# Designing a minibinder against DsbL

The target is the thiol:disulfide interchange protein DsbL from Photobacterium damselae.

Target sequence: MKYFLYLVATAVVPEIKKLTGVKDIRSVHVTFNESAQLAAFVYYAAAIQSPNGEPSDKLTEQLFAYTQDTPKDTPMDKRKEMLNNLFAQYKMNSPYQLTQTQQEEVFSKMDQAQKIIEAANITSVPTFIVNGKYLVNTPAHKNLQDLANTIKYLEAK

Starting binder sequence: MYKFDLLYKSKVGNRRRYFAIVEDEDGDLGAYILEVDSDGEISEEEVIEKLEEKIKSKKESREKQ

Predicted structure:
Amino acid sequence: MKYFLYLVATAVVPEIKKLTGVKDIRSVHVTFNESAQLAAFVYYAAAIQSPNGEPSDKLTEQLFAYTQDTPKDTPMDKRKEMLNNLFAQYKMNSPYQLTQTQQEEVFSKMDQAQKIIEAANITSVPTFIVNGKYLVNTPAHKNLQDLANTIKYLEAK
Amino acid sequence: MYKFDLLYKSKVGNRRRYFAIVEDEDGDLGAYILEVDSDGEISEEEVIEKLEEKIKSKKESREKQ
Repeated sequence: MKYFLYLVATAVVPEIKKLTGVKDIRSVHVTFNESAQLAAFVYYAAAIQSPNGEPSDKLTEQLFAYTQDTPKDTPMDKRKEMLNNLFAQYKMNSPYQLTQTQQEEVFSKMDQAQKIIEAANITSVPTFIVNGKYLVNTPAHKNLQDLANTIKYLEAK
Repeated sequence: MYKFDLLYKSKVGNRRRYFAIVEDEDGDLGAYILEVDSDGEISEEEVIEKLEEKIKSKKESREKQ
């Protein structure tokens, strides 16, 4: 397995990809609380149905927007409809439409993500891990370009 | 009143895992995992009851912080 750049659930992944030119970024979604578990379930439902196990940048942005921007008072039935429509645009089964095999695959991904988070002692997002061994101190950076420079440097080591 | 979508169940030995999307009385949506030790299949009603207990317990702990 080649090295991976881990990004724990954030909207900055597409921009970091642009700034670094790194193509091999794998996302690890957090499961810290009940809303994070829901977001992870939605993300991994898309990921298991995506080429190479990672949703496209566009789909990733739409999933994040769904999670962050859906009005708080939106009823559960409407949230379900919104997810079904979004996934249908990509010819994917939504989280509510997964086969039993797909559900088991999603939970395997969520269990794996939680093990990575625990092993790396990740307590906040975003967190970048370069080549499986360099944990990037994100708050120490001035801006996204500064962060991207660090990631590029560490990738080359 | 809680609304539940029970989406998943699995079994490893006597350990059963259930996953539900829940809308609580405040309209907050979350996903909950329930794990139980059971030789036999438990009813959906019992799963929902145990999930309600879990949600209530978590809300009580947060209010006391």

Nothing here was tested at the bench: all structures and binding effects are computed predictions.

## Round 1

The binder's D5 rests against target M76 and Y96, and its Y8 against Q103, E104 and F107. Is there any binding benefit from D to N at position 5 with Y to V at position 8?

Prediction: None; the pair is a liability, and the starting design remains the baseline. The variant cannot be placed reliably on the target, so neither the lost charge nor the lost ring can be singled out.

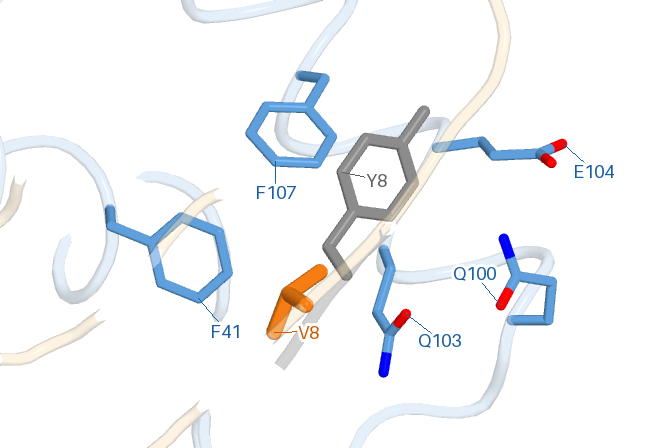
Y to V at position 8 near target F41, Q103, E104 and F107, with the old side chain gray, the new one orange and target residues blue. Here and below, any dashes link polar atoms that lie close in one sampled model; the text goes by what most predictions agree on, which may be fewer bonds.

## Round 2

Binder F19 lies against target F41 and F107. Binder A31 forms backbone hydrogen bonds with target E34 and Q37 and nestles against Q37 and L38. Does F to Y at position 19 with A to N at position 31 improve recognition?

Prediction: No, recognition worsens greatly, and no dependable binding arrangement emerges. Both mutations add polar bulk beside hydrophobic target residues, and either could be responsible.

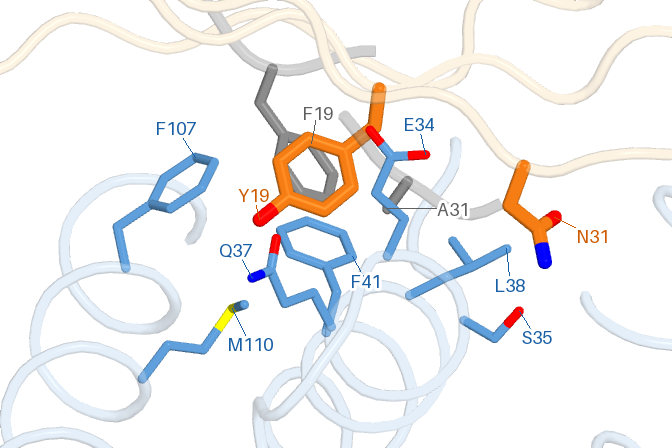
F to Y at position 19 and A to N at position 31, with target E34, Q37, L38, F41 and F107.

## Round 3

The backbone of binder L7 hydrogen-bonds to target Q103, while binder F19 meets F41 and F107. With L to F at position 7 and F to L at position 19, does the variant bind more strongly?

Prediction: Yes, it appears to, and it becomes the baseline. L19 keeps both aromatic partners, F7 finds no lasting contact, and binder R62 loses its salt bridge to target E34. Leucine may fit the target's rings more comfortably, but the credit belongs to the pair.

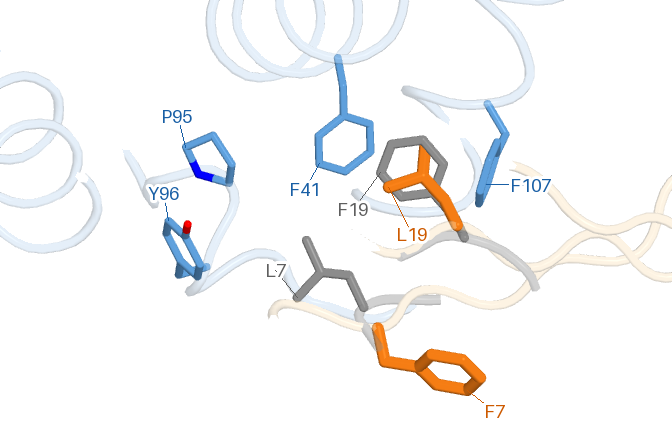
L to F at position 7 and F to L at position 19, with target F41, P95, Y96 and F107.

## Round 4

Binder S10, on the first strand, touches target F107. If we introduce S to L at position 10, does binding go down?

Prediction: No, it holds steady, and the baseline stays. Leucine reaches target E104 as well as F107, but a greasy side chain probably gains little beside an acidic one.

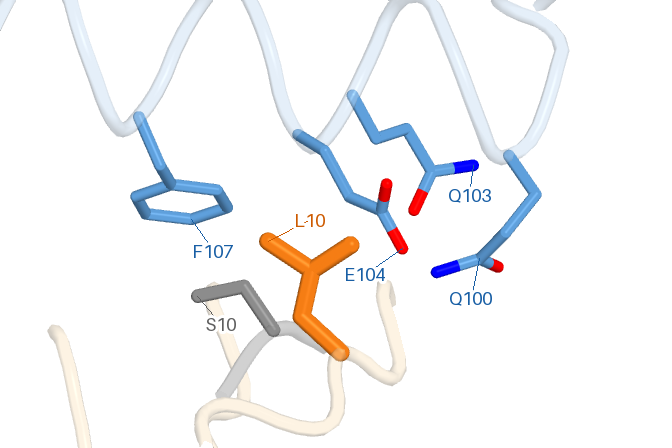
S to L at position 10, with target Q100, Q103, E104 and F107.

## Round 5

Binder A31, on the third strand, bonds through its backbone to target E34 and Q37 and sits against Q37 and L38. Is any binding benefit expected from A to S at position 31?

Prediction: None; serine is a liability and is dropped. It keeps the backbone bonds and adds hydrogen bonds to target Q37 and the L38 backbone, while binder I33 gains contact with Q37. These gains may not repay the cost of stripping water from a hydroxyl in a snug site.

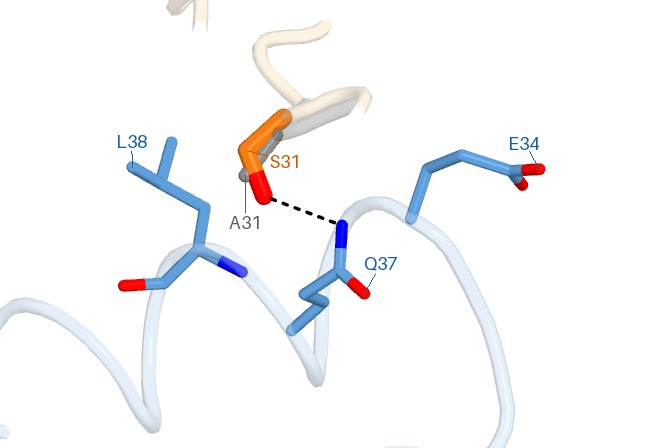
A to S at position 31, with target E34, Q37 and L38.

## Round 6

Binder Y32 leans on target E34. Does Y to N at position 32 confer improved recognition?

Prediction: No; recognition is essentially unaffected, and tyrosine stays. Asparagine only grazes E34, suggesting that the ring's contact contributes little.

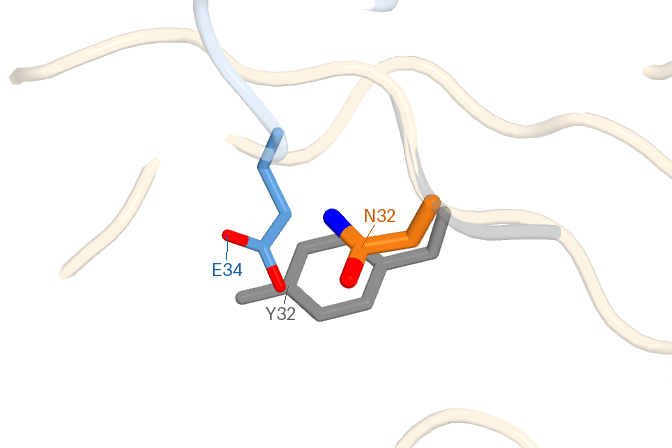
Y to N at position 32, with target E34.

## Round 7

Binder A31 holds its backbone close to target E34 and Q37, with its methyl group by L38. Does a variant with A to K at position 31 bind more strongly?

Prediction: No, it appears to bind far more weakly, with no credible docked structure. Although the acidic E34 is nearby, a long, charged side chain probably cannot fit where the backbone approaches so closely.

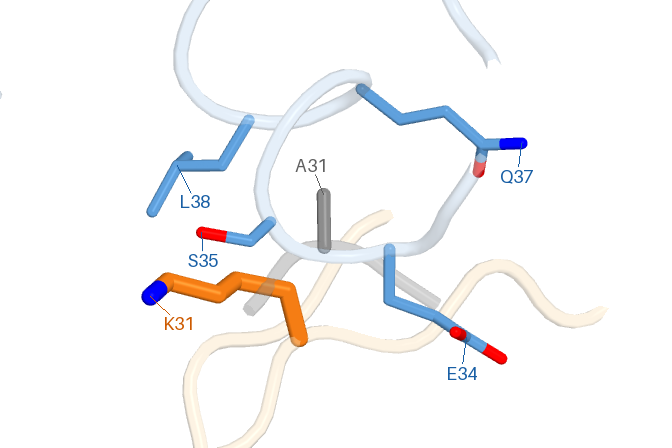
A to K at position 31, with target E34, S35, Q37 and L38.

## Round 8

Binder D28 forms a salt bridge with K72 in a target loop. If we introduce D to S at position 28, does binding drop?

Prediction: No, it stays level, and the baseline is unchanged. Serine has no persistent partner, while binder R62 regains its salt bridge to target E34. Either that compensates, or the K72 pairing is worth little, as is common for salt bridges exposed to water.

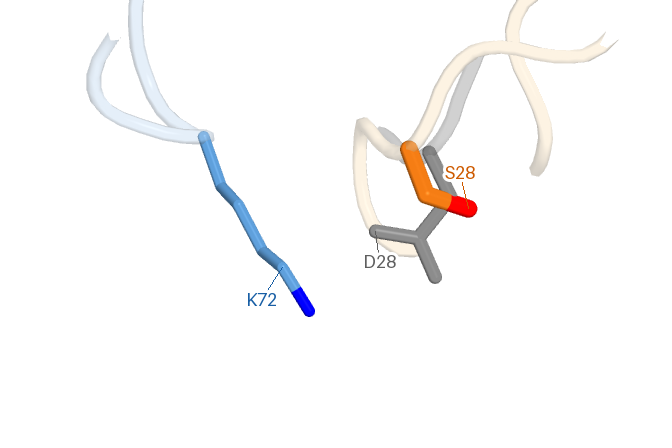
D to S at position 28, with target K72.

## Round 9

In the current baseline, binder Y8 contacts target F41, P95, L98, Q103 and F107 and hydrogen-bonds to the P95 backbone. Is there any binding benefit from Y to A at position 8?

Prediction: Yes, a large one, and this variant becomes the baseline. Alanine touches only F41 and Q103, but binder S10 and the backbone of binder K11 now hydrogen-bond to target E104. Removing the ring plausibly lets the first strand settle against the target helix. A residue with many contacts can still be in the way.

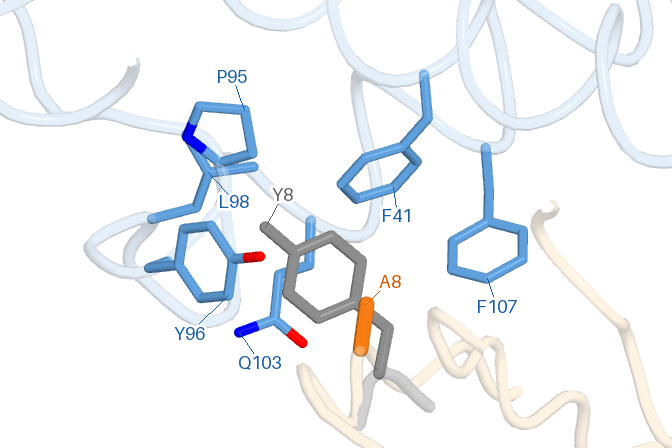
Y to A at position 8, with target F41, P95, L98, Q103 and F107.

## Round 10

Binder F7 just brushes target Q103, and binder E41, in a loop, has no regular partner. Does F to V at position 7 with E to D at position 41 improve recognition?

Prediction: No; recognition is about the same, so neither is kept. V7 meets target F41 and Y96, while D41 stays off the interface. Binder A8, I21 and G27 gain contacts, but binder L6 leaves target F41 and P95, and binder K3 leaves M76. The gains and losses seem to cancel.

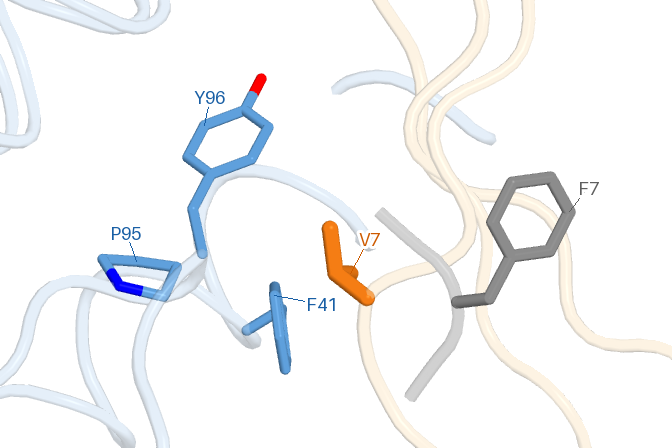
F to V at position 7, with target F41, P95 and Y96.

## Round 11

Binder A31 fits against target Q37 and L38 and bonds to the E34 backbone; binder I33 skims Q37. With A to I at position 31 and I to V at position 33, is binding stronger?

Prediction: No, it appears much weaker, and the binder's placement becomes uncertain. Crowding by the branched isoleucine at 31 would agree with the earlier rounds, though the mutation at 33 may contribute.

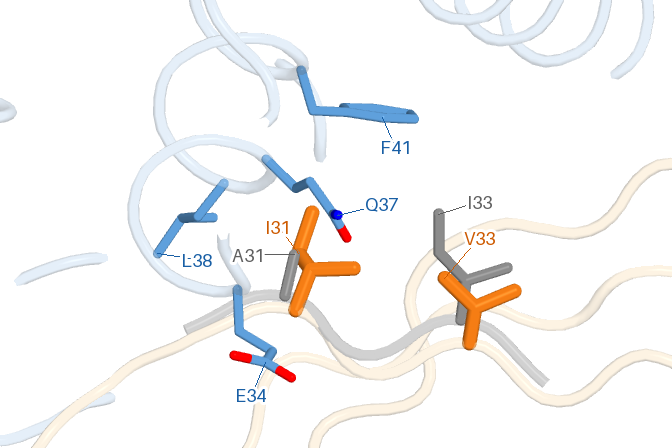
A to I at position 31 and I to V at position 33, with target E34, Q37, L38 and F41.

## Round 12

Binder L6 covers target F41, P95 and Y96, and binder Y32 touches E34. If we introduce L to A at position 6 and Y to Q at position 32, does binding go down?

Prediction: Yes, it drops, and the baseline stands. A6 reaches only Y96, while Q32 still meets E34; new contacts from binder K9, I21 and G27 do not make up the difference. Since position 32 tolerates asparagine, the lost hydrophobic cover at 6 is the likelier cause.

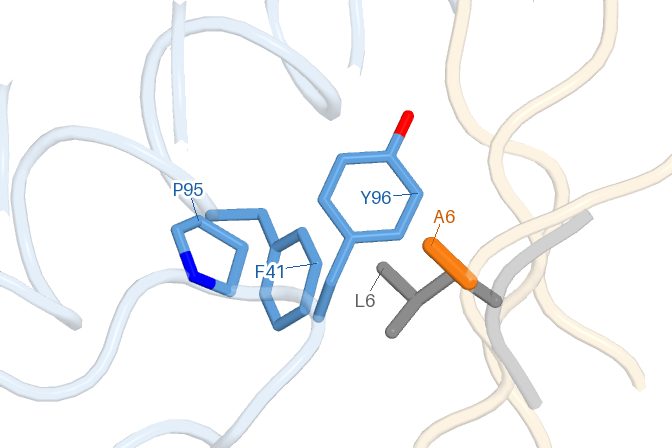
L to A at position 6, with target F41, P95 and Y96.

## Round 13

Binder A31 again starts out tucked against target Q37 and L38, its backbone bonded to E34 and Q37. Is there any binding benefit from A to E at position 31?

Prediction: None; it is a severe liability, leaving no trustworthy complex. Repulsion from target E34 may add to the cost, but lysine also fares badly, so size and the burial of charge are the more general explanation.

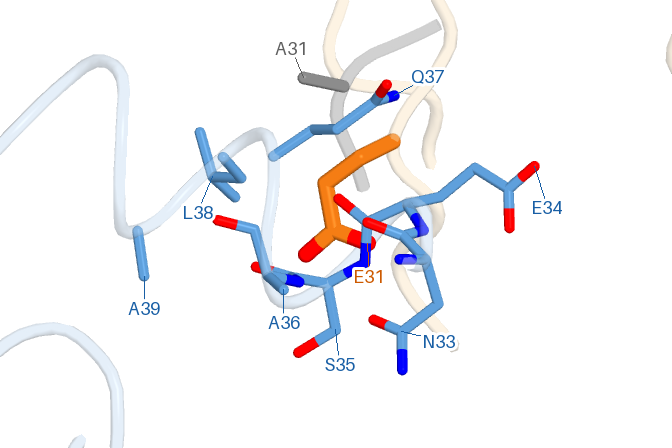
A to E at position 31, laid onto the earlier design's pose, with target E34, S35, Q37 and L38.

## Round 14

In this baseline, binder D28 forms a salt bridge with target K72, as does binder R62 with E34. Does D to S at position 28 with R to K at position 62 improve recognition?

Prediction: No; recognition hardly changes, and the baseline stays. S28 makes only glancing contact with K72, and K62 has no stable partner. Both salt bridges go without evident cost, suggesting they are dispensable.

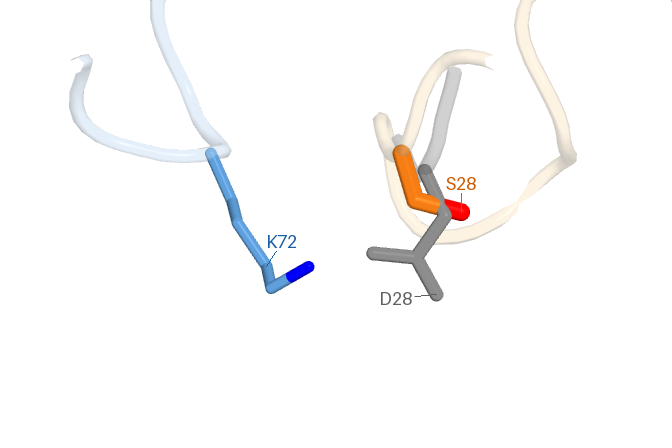
D to S at position 28, with target K72.

## Round 15

Binder K3 touches target M76. Binder R17 lies along target F107 and forms a salt bridge with D111. Does a variant with K to I at position 3 and R to L at position 17 bind more strongly?

Prediction: No, it appears to bind far more weakly. I3 loses M76, and L17 keeps F107 but cannot pair with D111. Binder D5 also leaves M76, and binder L6 leaves F41 and P95. The lost salt bridge may matter, but neither mutation is tested alone.

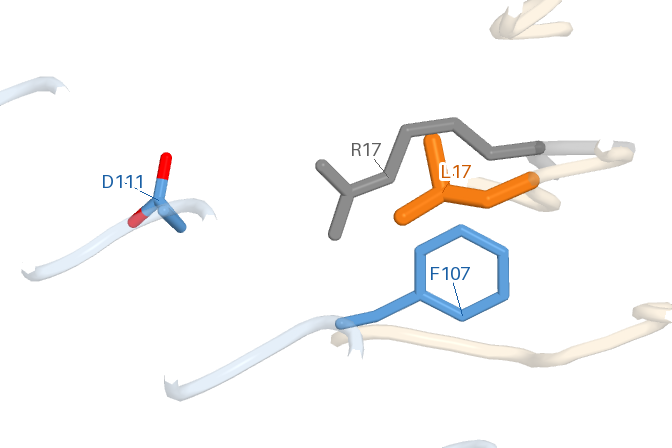
R to L at position 17, with target F107 and D111.

## Round 16

The backbone of binder K9 hydrogen-bonds to target Q100 and Q103. If we introduce K to M at position 9, does binding go down?

Prediction: Yes, it drops sharply. The backbone bonds survive, but binder F7 moves onto target F41, P95 and Y96, while binder L6 loses F41 and P95 and binder D5 loses M76. Lysine may help hold the strand in position, although a partly similar shift is harmless in round 10, so the contacts do not fully explain the loss.

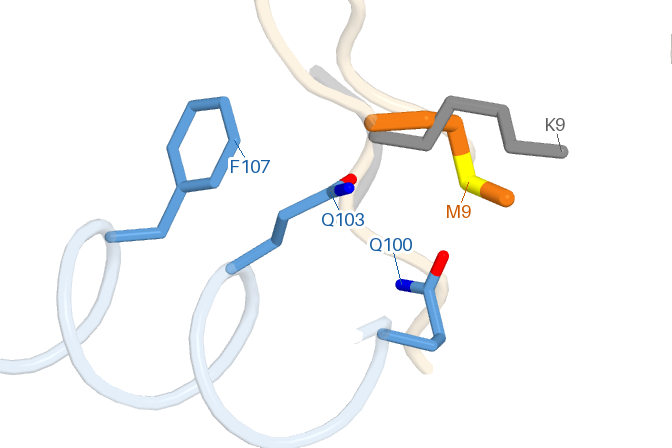
K to M at position 9, with target Q100, Q103 and F107.

## Round 17

Binder K9 bonds through its backbone to target Q100 and Q103, and binder D26, in a loop, faintly contacts K72. Is there any binding benefit from K to L at position 9 with D to A at position 26?

Prediction: None; the pair is a major liability. L9 gives up the hydrogen bonds and leans on Q103 and F107, while A26 has no consistent contact. Binder F7 again replaces L6 at target F41. The parallel with methionine suggests that a hydrophobic residue at 9 is the main problem.

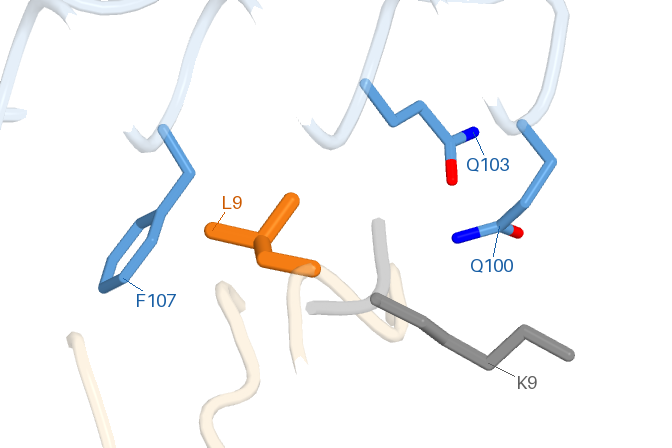
K to L at position 9, with target Q100, Q103 and F107.

## Round 18

Binder F7 lightly touches target Q103, and binder A8 sits against F41 and Q103. Does F to Y at position 7 with A to Y at position 8 improve recognition?

Prediction: No, recognition worsens markedly, and neither is kept. Y7 meets target F41 and Y96, and Y8 meets Q103 and F107, while binder K3, D5 and L6 lose contacts. Restoring the ring at 8 probably undoes the gain of round 9, though Y7 may share the blame.

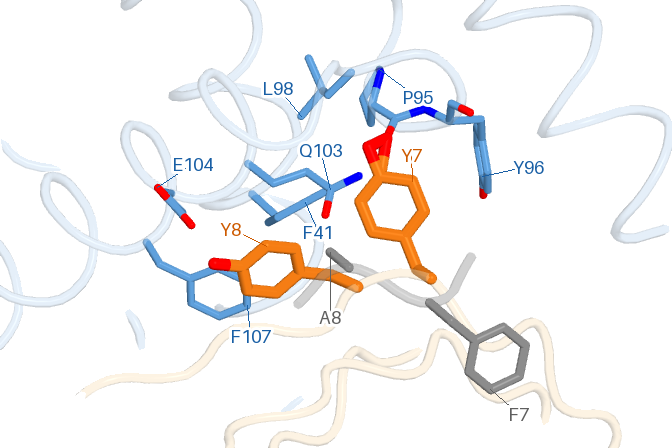
F to Y at position 7 and A to Y at position 8, with target F41, Y96, Q103 and F107.

## The resulting design

The best design is that of round 9, carrying L to F at position 7, Y to A at position 8 and F to L at position 19. It is predicted to bind far better than the start, with a confidently modelled interface.

Final binder sequence: MYKFDLFAKSKVGNRRRYLAIVEDEDGDLGAYILEVDSDGEISEEEVIEKLEEKIKSKKESREKQ

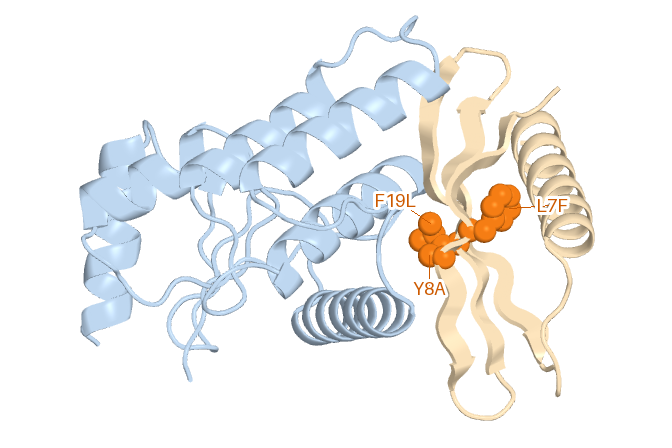
The final complex, with the target pale blue, the binder pale orange and the side chains that differ from the start as orange spheres.

## What this target wants

The predictions favor a sheet that lies close to the target's helices, with small side chains at the tight spots. Alanine at binder position 31 permits backbone bonding to target E34 and Q37. Alanine at 8 brings the clearest single gain, apparently letting binder S10 and K11 reach target E104.

Around these, the predictions favor medium-sized hydrophobic residues: binder L6 on target F41, P95 and Y96, and L19 on F41 and F107. Binder I21 and L29 cover target L38 but were never varied. Lysine is favored at binder position 9, and R17 opposite target D111 is worth keeping, on less direct evidence. Binder positions 7, 10, 28, 32 and 62 appear more forgiving.

The predictions argue against anything larger or more polar than alanine at binder position 31, tyrosine at 8, a hydrophobic replacement at 9 and, less certainly, trimming L6.